What a nanobody needs to hold a PIN domain

The target is a PIN domain-containing protein from a Planctomycetota bacterium, and the binder is a nanobody whose residues are numbered sequentially along the chain.

Target sequence: MKPVLPDLDIWLKSFSRQDPDPLVVHGFKHGVERRQVFLFGLVRQALLARTRDDRQFARLTRVLSGFPDVTVLSHDHVRAAELVQMLRRQRRTVSPWQALLWAVAERSGGAIWSGERTWGPLAAAGCPVSSSPPG

Starting nanobody: QVQLVESGGGLVQAGGSLRLSCAASGSIDSIVDMGWYRQAPGKERELVAAINTFFGDTYYADSVKGRFTISRDNAKNTVYLQMNSLKPEDTAVYYCAADELTGDYDYWGQGTQVTVSS

Here is the predicted structure of the unmutated complex.
Amino acid sequence: MKPVLPDLDIWLKSFSRQDPDPLVVHGFKHGVERRQVFLFGLVRQALLARTRDDRQFARLTRVLSGFPDVTVLSHDHVRAAELVQMLRRQRRTVSPWQALLWAVAERSGGAIWSGERTWGPLAAAGCPVSSSPPG
Amino acid sequence: QVQLVESGGGLVQAGGSLRLSCAASGSIDSIVDMGWYRQAPGKERELVAAINTFFGDTYYADSVKGRFTISRDNAKNTVYLQMNSLKPEDTAVYYCAADELTGDYDYWGQGTQVTVSS
């Protein structure tokens, strides 16, 4: 089963009902049922940092511990640096977050899931990312 | 399993106030959203207000904005709906509902009647 690595925007939409996106909510729940959803460490950090209450921090820690983590290796940082250099030569912008997530997805044979428009140029450069829920 | 127990409904005159409570128990860790739906006779059930159980973000239907307030007591896993300036149009059965991050099931309370007389 191919790992799916949702970026922060997908996780936030899956936790929030203020601006519901039924395709995201449905796709996230189905990906979890198929054990495809992996949690990127920077996303884990960002989600936990959003809680304002020790009780909710502890509860969210427990909930997130149920998702398989994506182990980051030193080689992923090297690969991320290579991707930054490659994209710079193509006059494309990439954040350190995006470069690392790309490197990890590439190594794990996974796919990044995000609706953020900043991924479009990276997809064009070969990043395994989609704005649609993966099948 | 999650159980939702509602209380606080009743009969009130227009312009009055009521406070609904919904206590959640059971396997509640993965509940990401709690809120209130209402259903008037012959009408479809509609979302009234909701609160995110981790981050506290709230939602209100346009028909209740400024009059209703949703809040949560994290220690008691209880959601409250403070309903002020009630109108006859608010007459309905109010249902507490909860949604999971990781499951296919929504949980529903049995409903509490709110009746607003002229």

The structures here are computed, and so is every effect on binding, judged from how a structure prediction model rated each interface; nothing was measured, and whether any of these designs really binds is unknown.

The first variant carried D to L at position 99, in CDR3. Per the model, this mutation probably boosts affinity for the target. D99 had paired its negative charge with the target's R17 and K29, while L99 kept only packing against R17. Nearby, the binder's D104 picked up a salt bridge with K29, and F55 reached the target's L47. A medium-sized nonpolar side chain may simply suit this spot better than a charged one. L99 was carried forward.

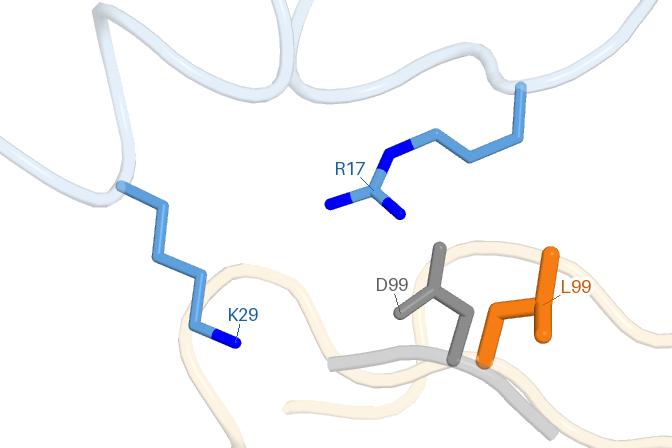
Close-up of D to L at position 99, old side chain gray and new one orange, with the target's R17 and K29 in blue. Throughout, dashed lines are the polar contacts of just the one model drawn; only those that persist from model to model count as bonds in the text.

Next came T to V at position 53, in CDR2. For this variant, predicted affinity for the target relative to the running best falls. T53 had hydrogen-bonded to the target's R59 through both its backbone and its side chain. V53 made neither bond and came only lightly near Q56 and R59. Valine is close to threonine in size but has no hydroxyl, so the missing polar contact is a likely part of the loss. T53 stayed.

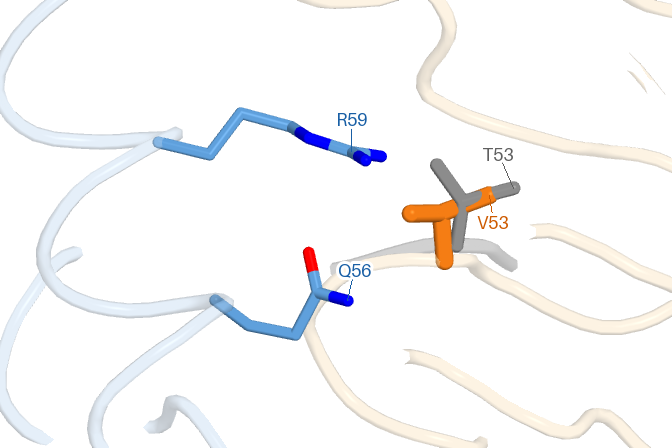
Close-up of T to V at position 53, with the target's Q56 and R59.

Position 104, in CDR3, was then changed from D to Y. It is this mutation whose consequences for binding are reported here: predicted binding improves. D104 had a salt bridge with the target's K29 but also sat near the like-charged E33. Y104 hydrogen-bonded through its side chain to the backbone of S14, and through its own backbone to K29, while packing on S14, V25, F28 and K29. The gain plausibly comes from a large aromatic side chain that can also make a polar contact. Y104 joined L99 in the running best.

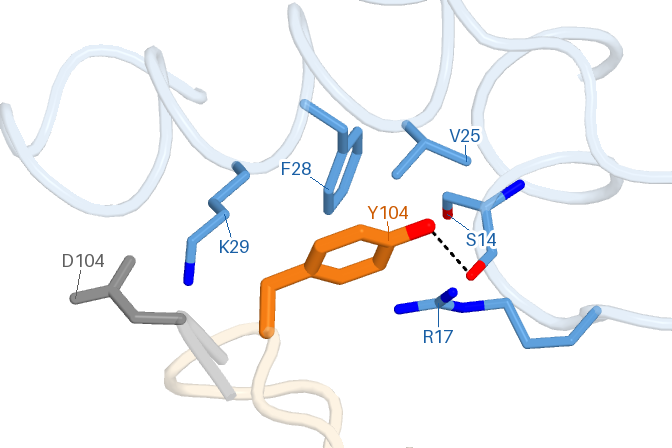
Close-up of D to Y at position 104, the old binder laid onto the new pose, with the target's S14, R17, V25, F28 and K29.

Another CDR3 residue, position 106, went from D to W. With this mutation, the binder is predicted to grip the target far worse. D106 had formed a salt bridge with the target's R17; W106 still packed on R17 but could not pair with its charge. The binder's Y104 also lost its backbone hydrogen bond to K29. Losing a negative partner for R17 probably matters here. D106 was kept.

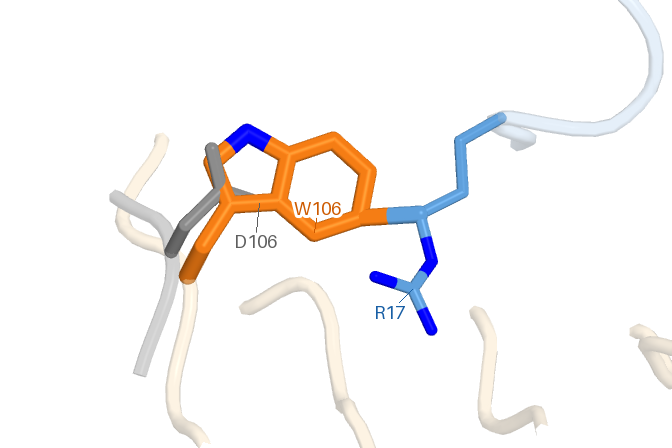
Close-up of D to W at position 106, with the target's R17.

The following variant had F to Q at position 54, in CDR2. The interface with the target after this mutation is, by prediction, plausibly much less stable. F54 had packed on the target's F15, R59, L60 and V63. For the variant, the model did not settle on a trustworthy placement, so no replacement contacts can be described. Glutamine is polar, which probably suits this largely nonpolar patch poorly. F54 stayed.

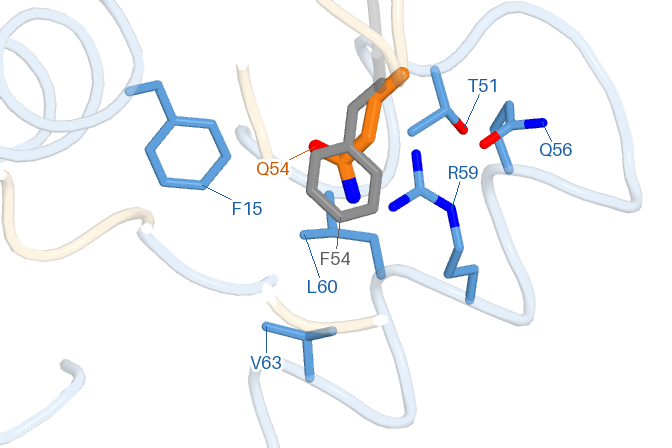
Close-up of F to Q at position 54, the variant laid onto the earlier design's pose, with the target's F15, T51, Q56, R59, L60 and V63.

Its neighbor in CDR2, position 55, was changed from F to I. Per the model, this mutation probably lowers affinity for the target. F55 had packed on the target's F15, R50, T51 and L60, with a backbone hydrogen bond to R52. I55 retained packing on R50 alone. The binder's F54 shifted too, losing F15 and V63 while gaining Q56 and a backbone hydrogen bond with R52. Isoleucine is smaller and not aromatic, which may be why it covered less of the target. F55 was retained.

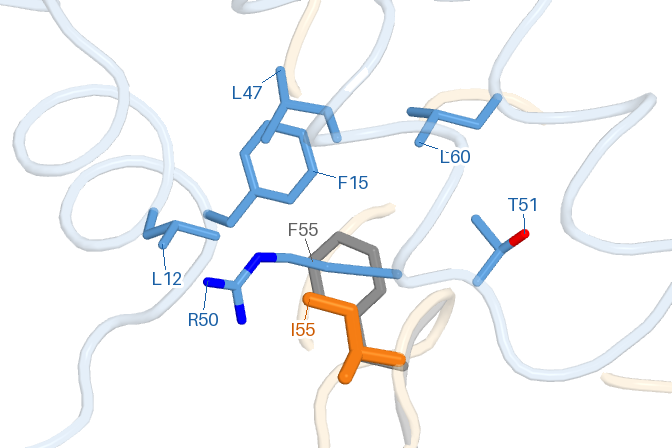
Close-up of F to I at position 55, with the target's L12, F15, L47, R50, T51 and L60.

In CDR1, D to T was tried at position 33. For this variant, predicted affinity for the target relative to the running best rises by a large margin. D33 had made only slight contact with the target's F15, S16 and R17. T33 placed a side-chain hydrogen bond on the backbone of F15, and the binder's L99 now packed on F15 as well, although F54 no longer did. A small, uncharged side chain that can still hydrogen-bond seems to fit here. T33 joined L99 and Y104 in the running best.

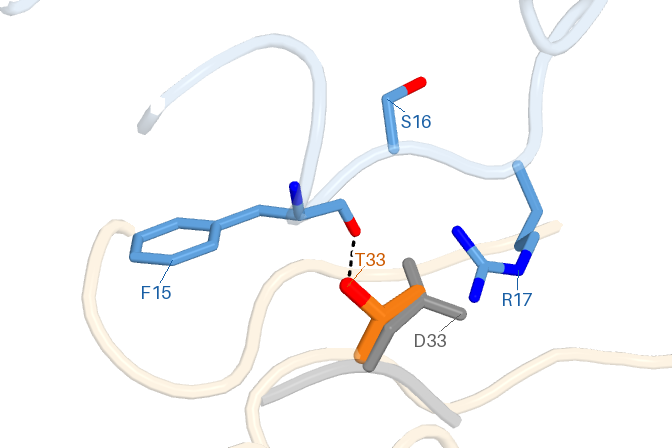
Close-up of D to T at position 33, with the target's F15, S16 and R17.

Also in CDR1, position 31 went from I to L. It is this mutation whose consequences for binding are reported here: predicted binding holds. Both residues offered the same contact, a hydrogen bond from the binder's backbone to the target's R59. Because that bond does not involve the side chain, exchanging one nonpolar residue for another of equal size would be expected to change little. The running best kept I31.

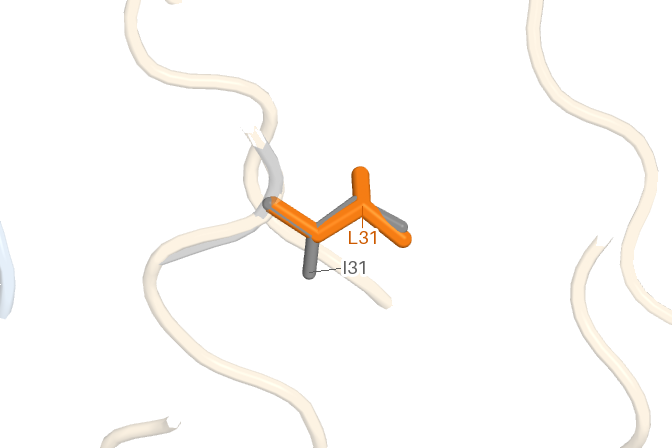
Close-up of I to L at position 31, where no target residue is close enough to be drawn.

Position 99 was revisited with L to D, restoring the starting residue alongside T33 and Y104. With this mutation, the binder is predicted to grip the target far worse. D99 regained salt bridges with the target's R17 and K29 but gave up L99's packing on F15. The binder's T33 lost its hydrogen bond to the backbone of F15, and S30 and F54 lost V63. The recovered charge pairs apparently did not make up for the nonpolar contact. L99 remained.

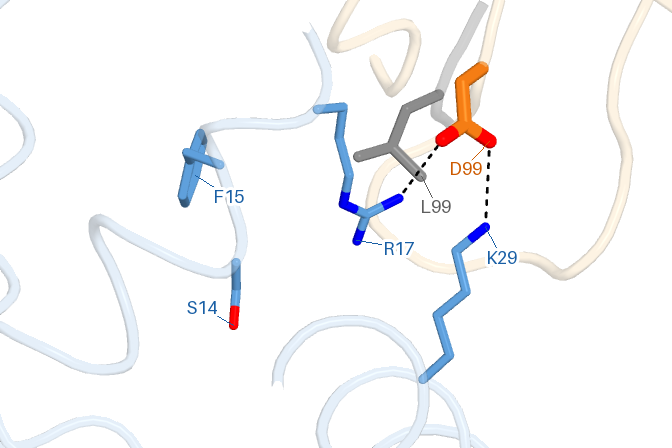
Close-up of L to D at position 99, with the target's S14, F15, R17 and K29.

Back in CDR2, F to Y was tested at position 54. The interface with the target after this mutation is, by prediction, plausibly less stable. Y54 still packed on the target's R59 and L60 and gained a backbone hydrogen bond with R52, but it lost V63. Around it, D29, I31 and T53 of the binder all lost backbone hydrogen bonds to R59. The added hydroxyl makes the ring more polar, which may not suit this patch. F54 stayed.

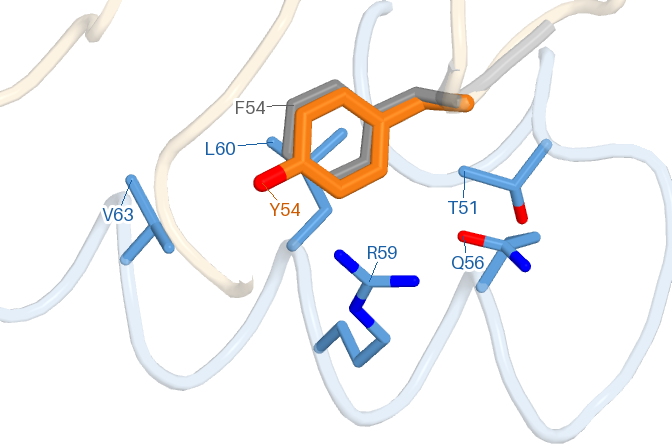
Close-up of F to Y at position 54, with the target's T51, Q56, R59, L60 and V63.

The same position was then given a smaller nonpolar residue, F to L. Per the model, this mutation probably lowers affinity for the target. L54 packed only on the target's L60, losing R59 and V63, though it too gained a backbone hydrogen bond with R52. Leucine is nonpolar but smaller than phenylalanine and has no ring, so reduced coverage is a reasonable explanation. F54 was kept again.

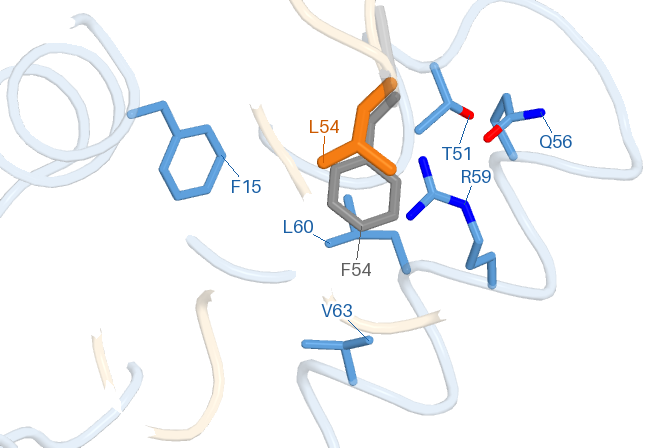
Close-up of F to L at position 54, with the target's F15, T51, Q56, R59, L60 and V63.

Position 52, also in CDR2, went from N to S. For this variant, predicted affinity for the target relative to the running best falls. N52 had made only faint contact with the target's F15, and S52 made no lasting contact at all. The larger shifts were nearby: the binder's I31 and T53 lost backbone hydrogen bonds to R59, and D29 stopped packing on it. The contacts do not show why so small a change would cause this. N52 stayed.

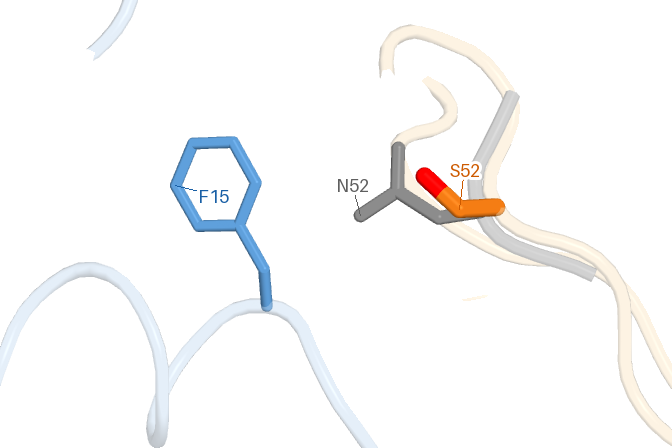
Close-up of N to S at position 52, with the target's F15.

Y to F at position 104 removed a single hydroxyl from the CDR3 tyrosine. It is this mutation whose consequences for binding are reported here: predicted binding worsens greatly. Y104 had hydrogen-bonded to the backbone of the target's S14, to R17 and to K29, and packed on S14, V25, F28, K29 and V32. F104 packed only on V25 and H26. Since phenylalanine keeps the ring, the hydroxyl was probably important. Y104 was retained.

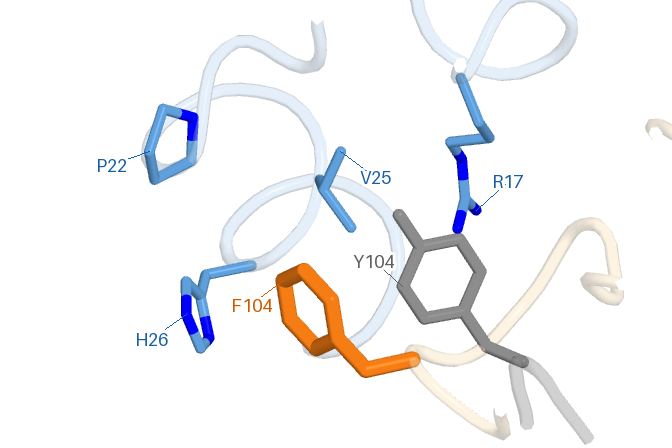
Close-up of Y to F at position 104, the old binder laid onto the new pose, with the target's R17, P22, V25 and H26.

The same tyrosine was next replaced by histidine, Y to H at position 104. With this mutation, the binder is predicted to grip the target far worse. H104 packed on the target's K29 and made none of the tyrosine's other contacts. The binder's T33 also exchanged its bond to the backbone of F15 for one to Q18. Histidine's smaller ring may not reach as much of this surface. Y104 stayed.

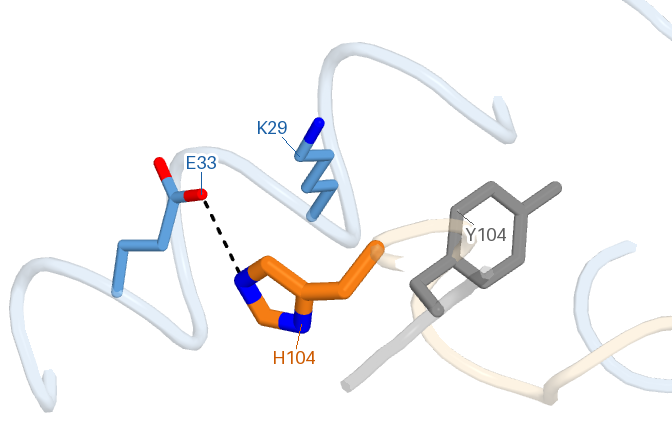
Close-up of Y to H at position 104, the old binder laid onto the new pose, with the target's K29 and E33.

In CDR1, position 32 was changed from V to W. The interface with the target after this mutation is, by prediction, plausibly much less stable. Both V32 and W32 packed on the target's F15, but the surroundings changed: the binder's F55 lost F15, F54 lost V63, and Y104 lost its hydrogen bond to the backbone of S14. Tryptophan's much greater bulk may have disturbed these neighbors. V32 was kept.

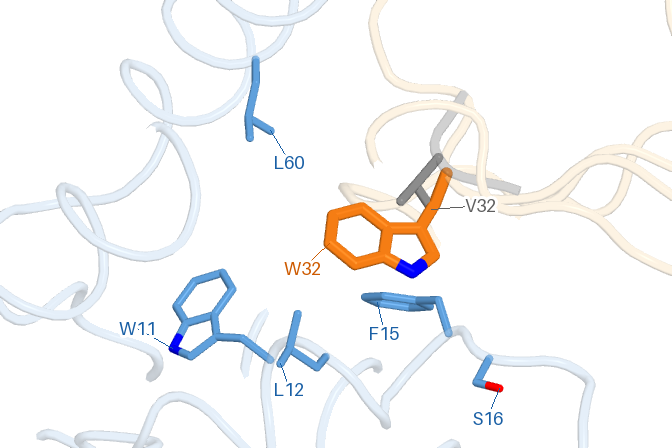
Close-up of V to W at position 32, with the target's W11, L12, F15, S16 and L60.

L to R was tried at position 101, in CDR3. Per the model, this mutation probably lowers affinity for the target by a wide margin. L101 had packed on the target's F15, V63 and F67. The variant's predicted placement was too uncertain to read new contacts from. A positive charge set against these nonpolar residues is a likely source of trouble. L101 stayed.

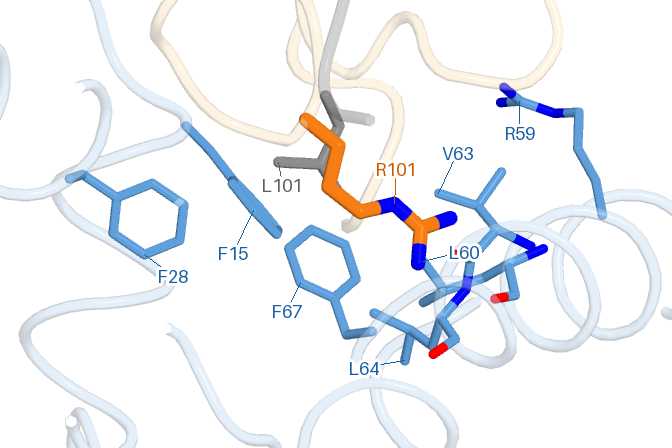
Close-up of L to R at position 101, the variant laid onto the earlier design's pose, with the target's F15, F28, R59, L60, V63, L64 and F67.

Two residues along, G to A was made at position 103. For this variant, predicted affinity for the target relative to the running best stays level. Glycine and alanine alike came only lightly near the target's K29 and V32. One extra methyl group appears to be tolerated without adding anything useful. G103 remained in the running best.

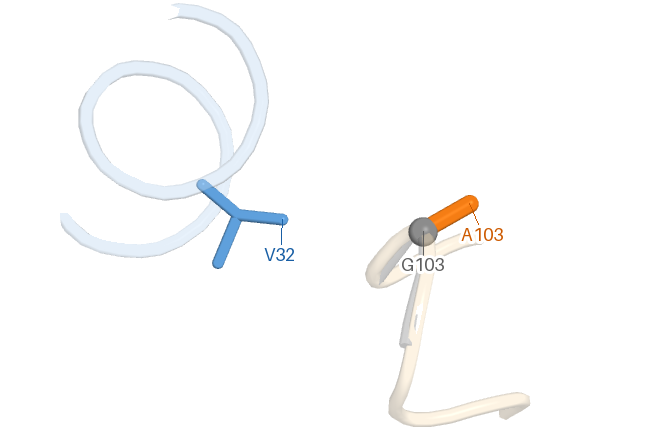
Close-up of G to A at position 103, with the target's V32.

Position 99 was also tested with an aromatic residue, L to F. It is this mutation whose consequences for binding are reported here: predicted binding worsens greatly. F99 still packed on the target's R17 but lost F15, while the binder's S30, F54 and L101 all lost V63. Phenylalanine is nonpolar like leucine but larger, so size is the likelier problem. L99 stayed.

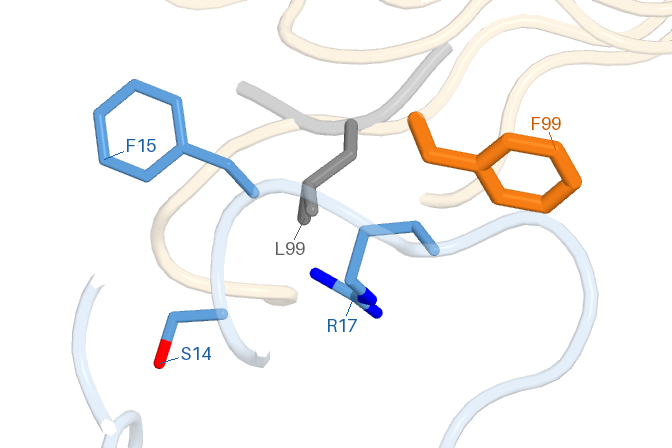
Close-up of L to F at position 99, with the target's S14, F15 and R17.

The overall best design is therefore the starting nanobody with T33, L99 and Y104, predicted to bind far better than the start.

Final nanobody: QVQLVESGGGLVQAGGSLRLSCAASGSIDSIVTMGWYRQAPGKERELVAAINTFFGDTYYADSVKGRFTISRDNAKNTVYLQMNSLKPEDTAVYYCAALELTGYYDYWGQGTQVTVSS

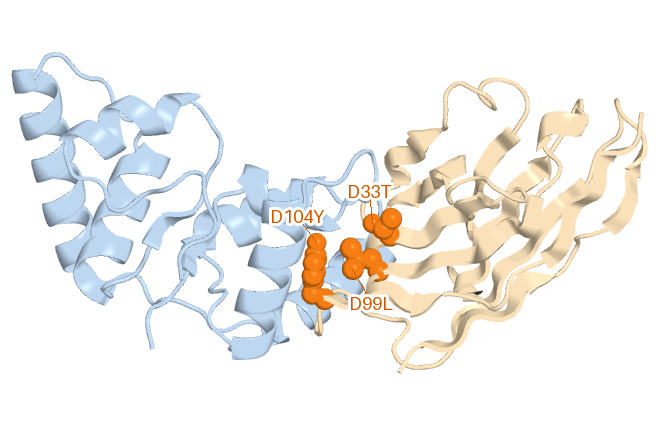
The whole final complex, target pale blue and binder pale orange, with the side chains that differ from the start as orange spheres.

The predictions favor a binder that covers the target's nonpolar patch around F15, L60, V63 and F67 while answering the polar and charged groups at its edges. Positions 54 and 55 in CDR2 favor phenylalanine: at 54, glutamine, tyrosine and leucine all fared worse, and at 55 isoleucine did. Position 101 favors leucine over a positive charge. Position 99 favors leucine too, since both aspartate and the larger phenylalanine were predicted to be much worse.

Polar contacts need to be specific. Position 104 favors tyrosine, with both its ring and its hydroxyl, over aspartate, phenylalanine or histidine. Position 33 favors threonine over aspartate, and position 53 favors threonine over valine, facing R59. Position 106 favors a negative charge opposite R17, at least over tryptophan. Yet a salt bridge is not always worth having, as aspartate at 99 shows.

Position 32 favors a small valine over bulky tryptophan. Asparagine at 52 is best left alone, though the reason is unclear. Positions 31 and 103 tolerated the one conservative change tried at each. What to avoid, then, is polarity or charge against the nonpolar patch, excess bulk at 32 and 99, and the loss of the hydroxyls at 53 and 104.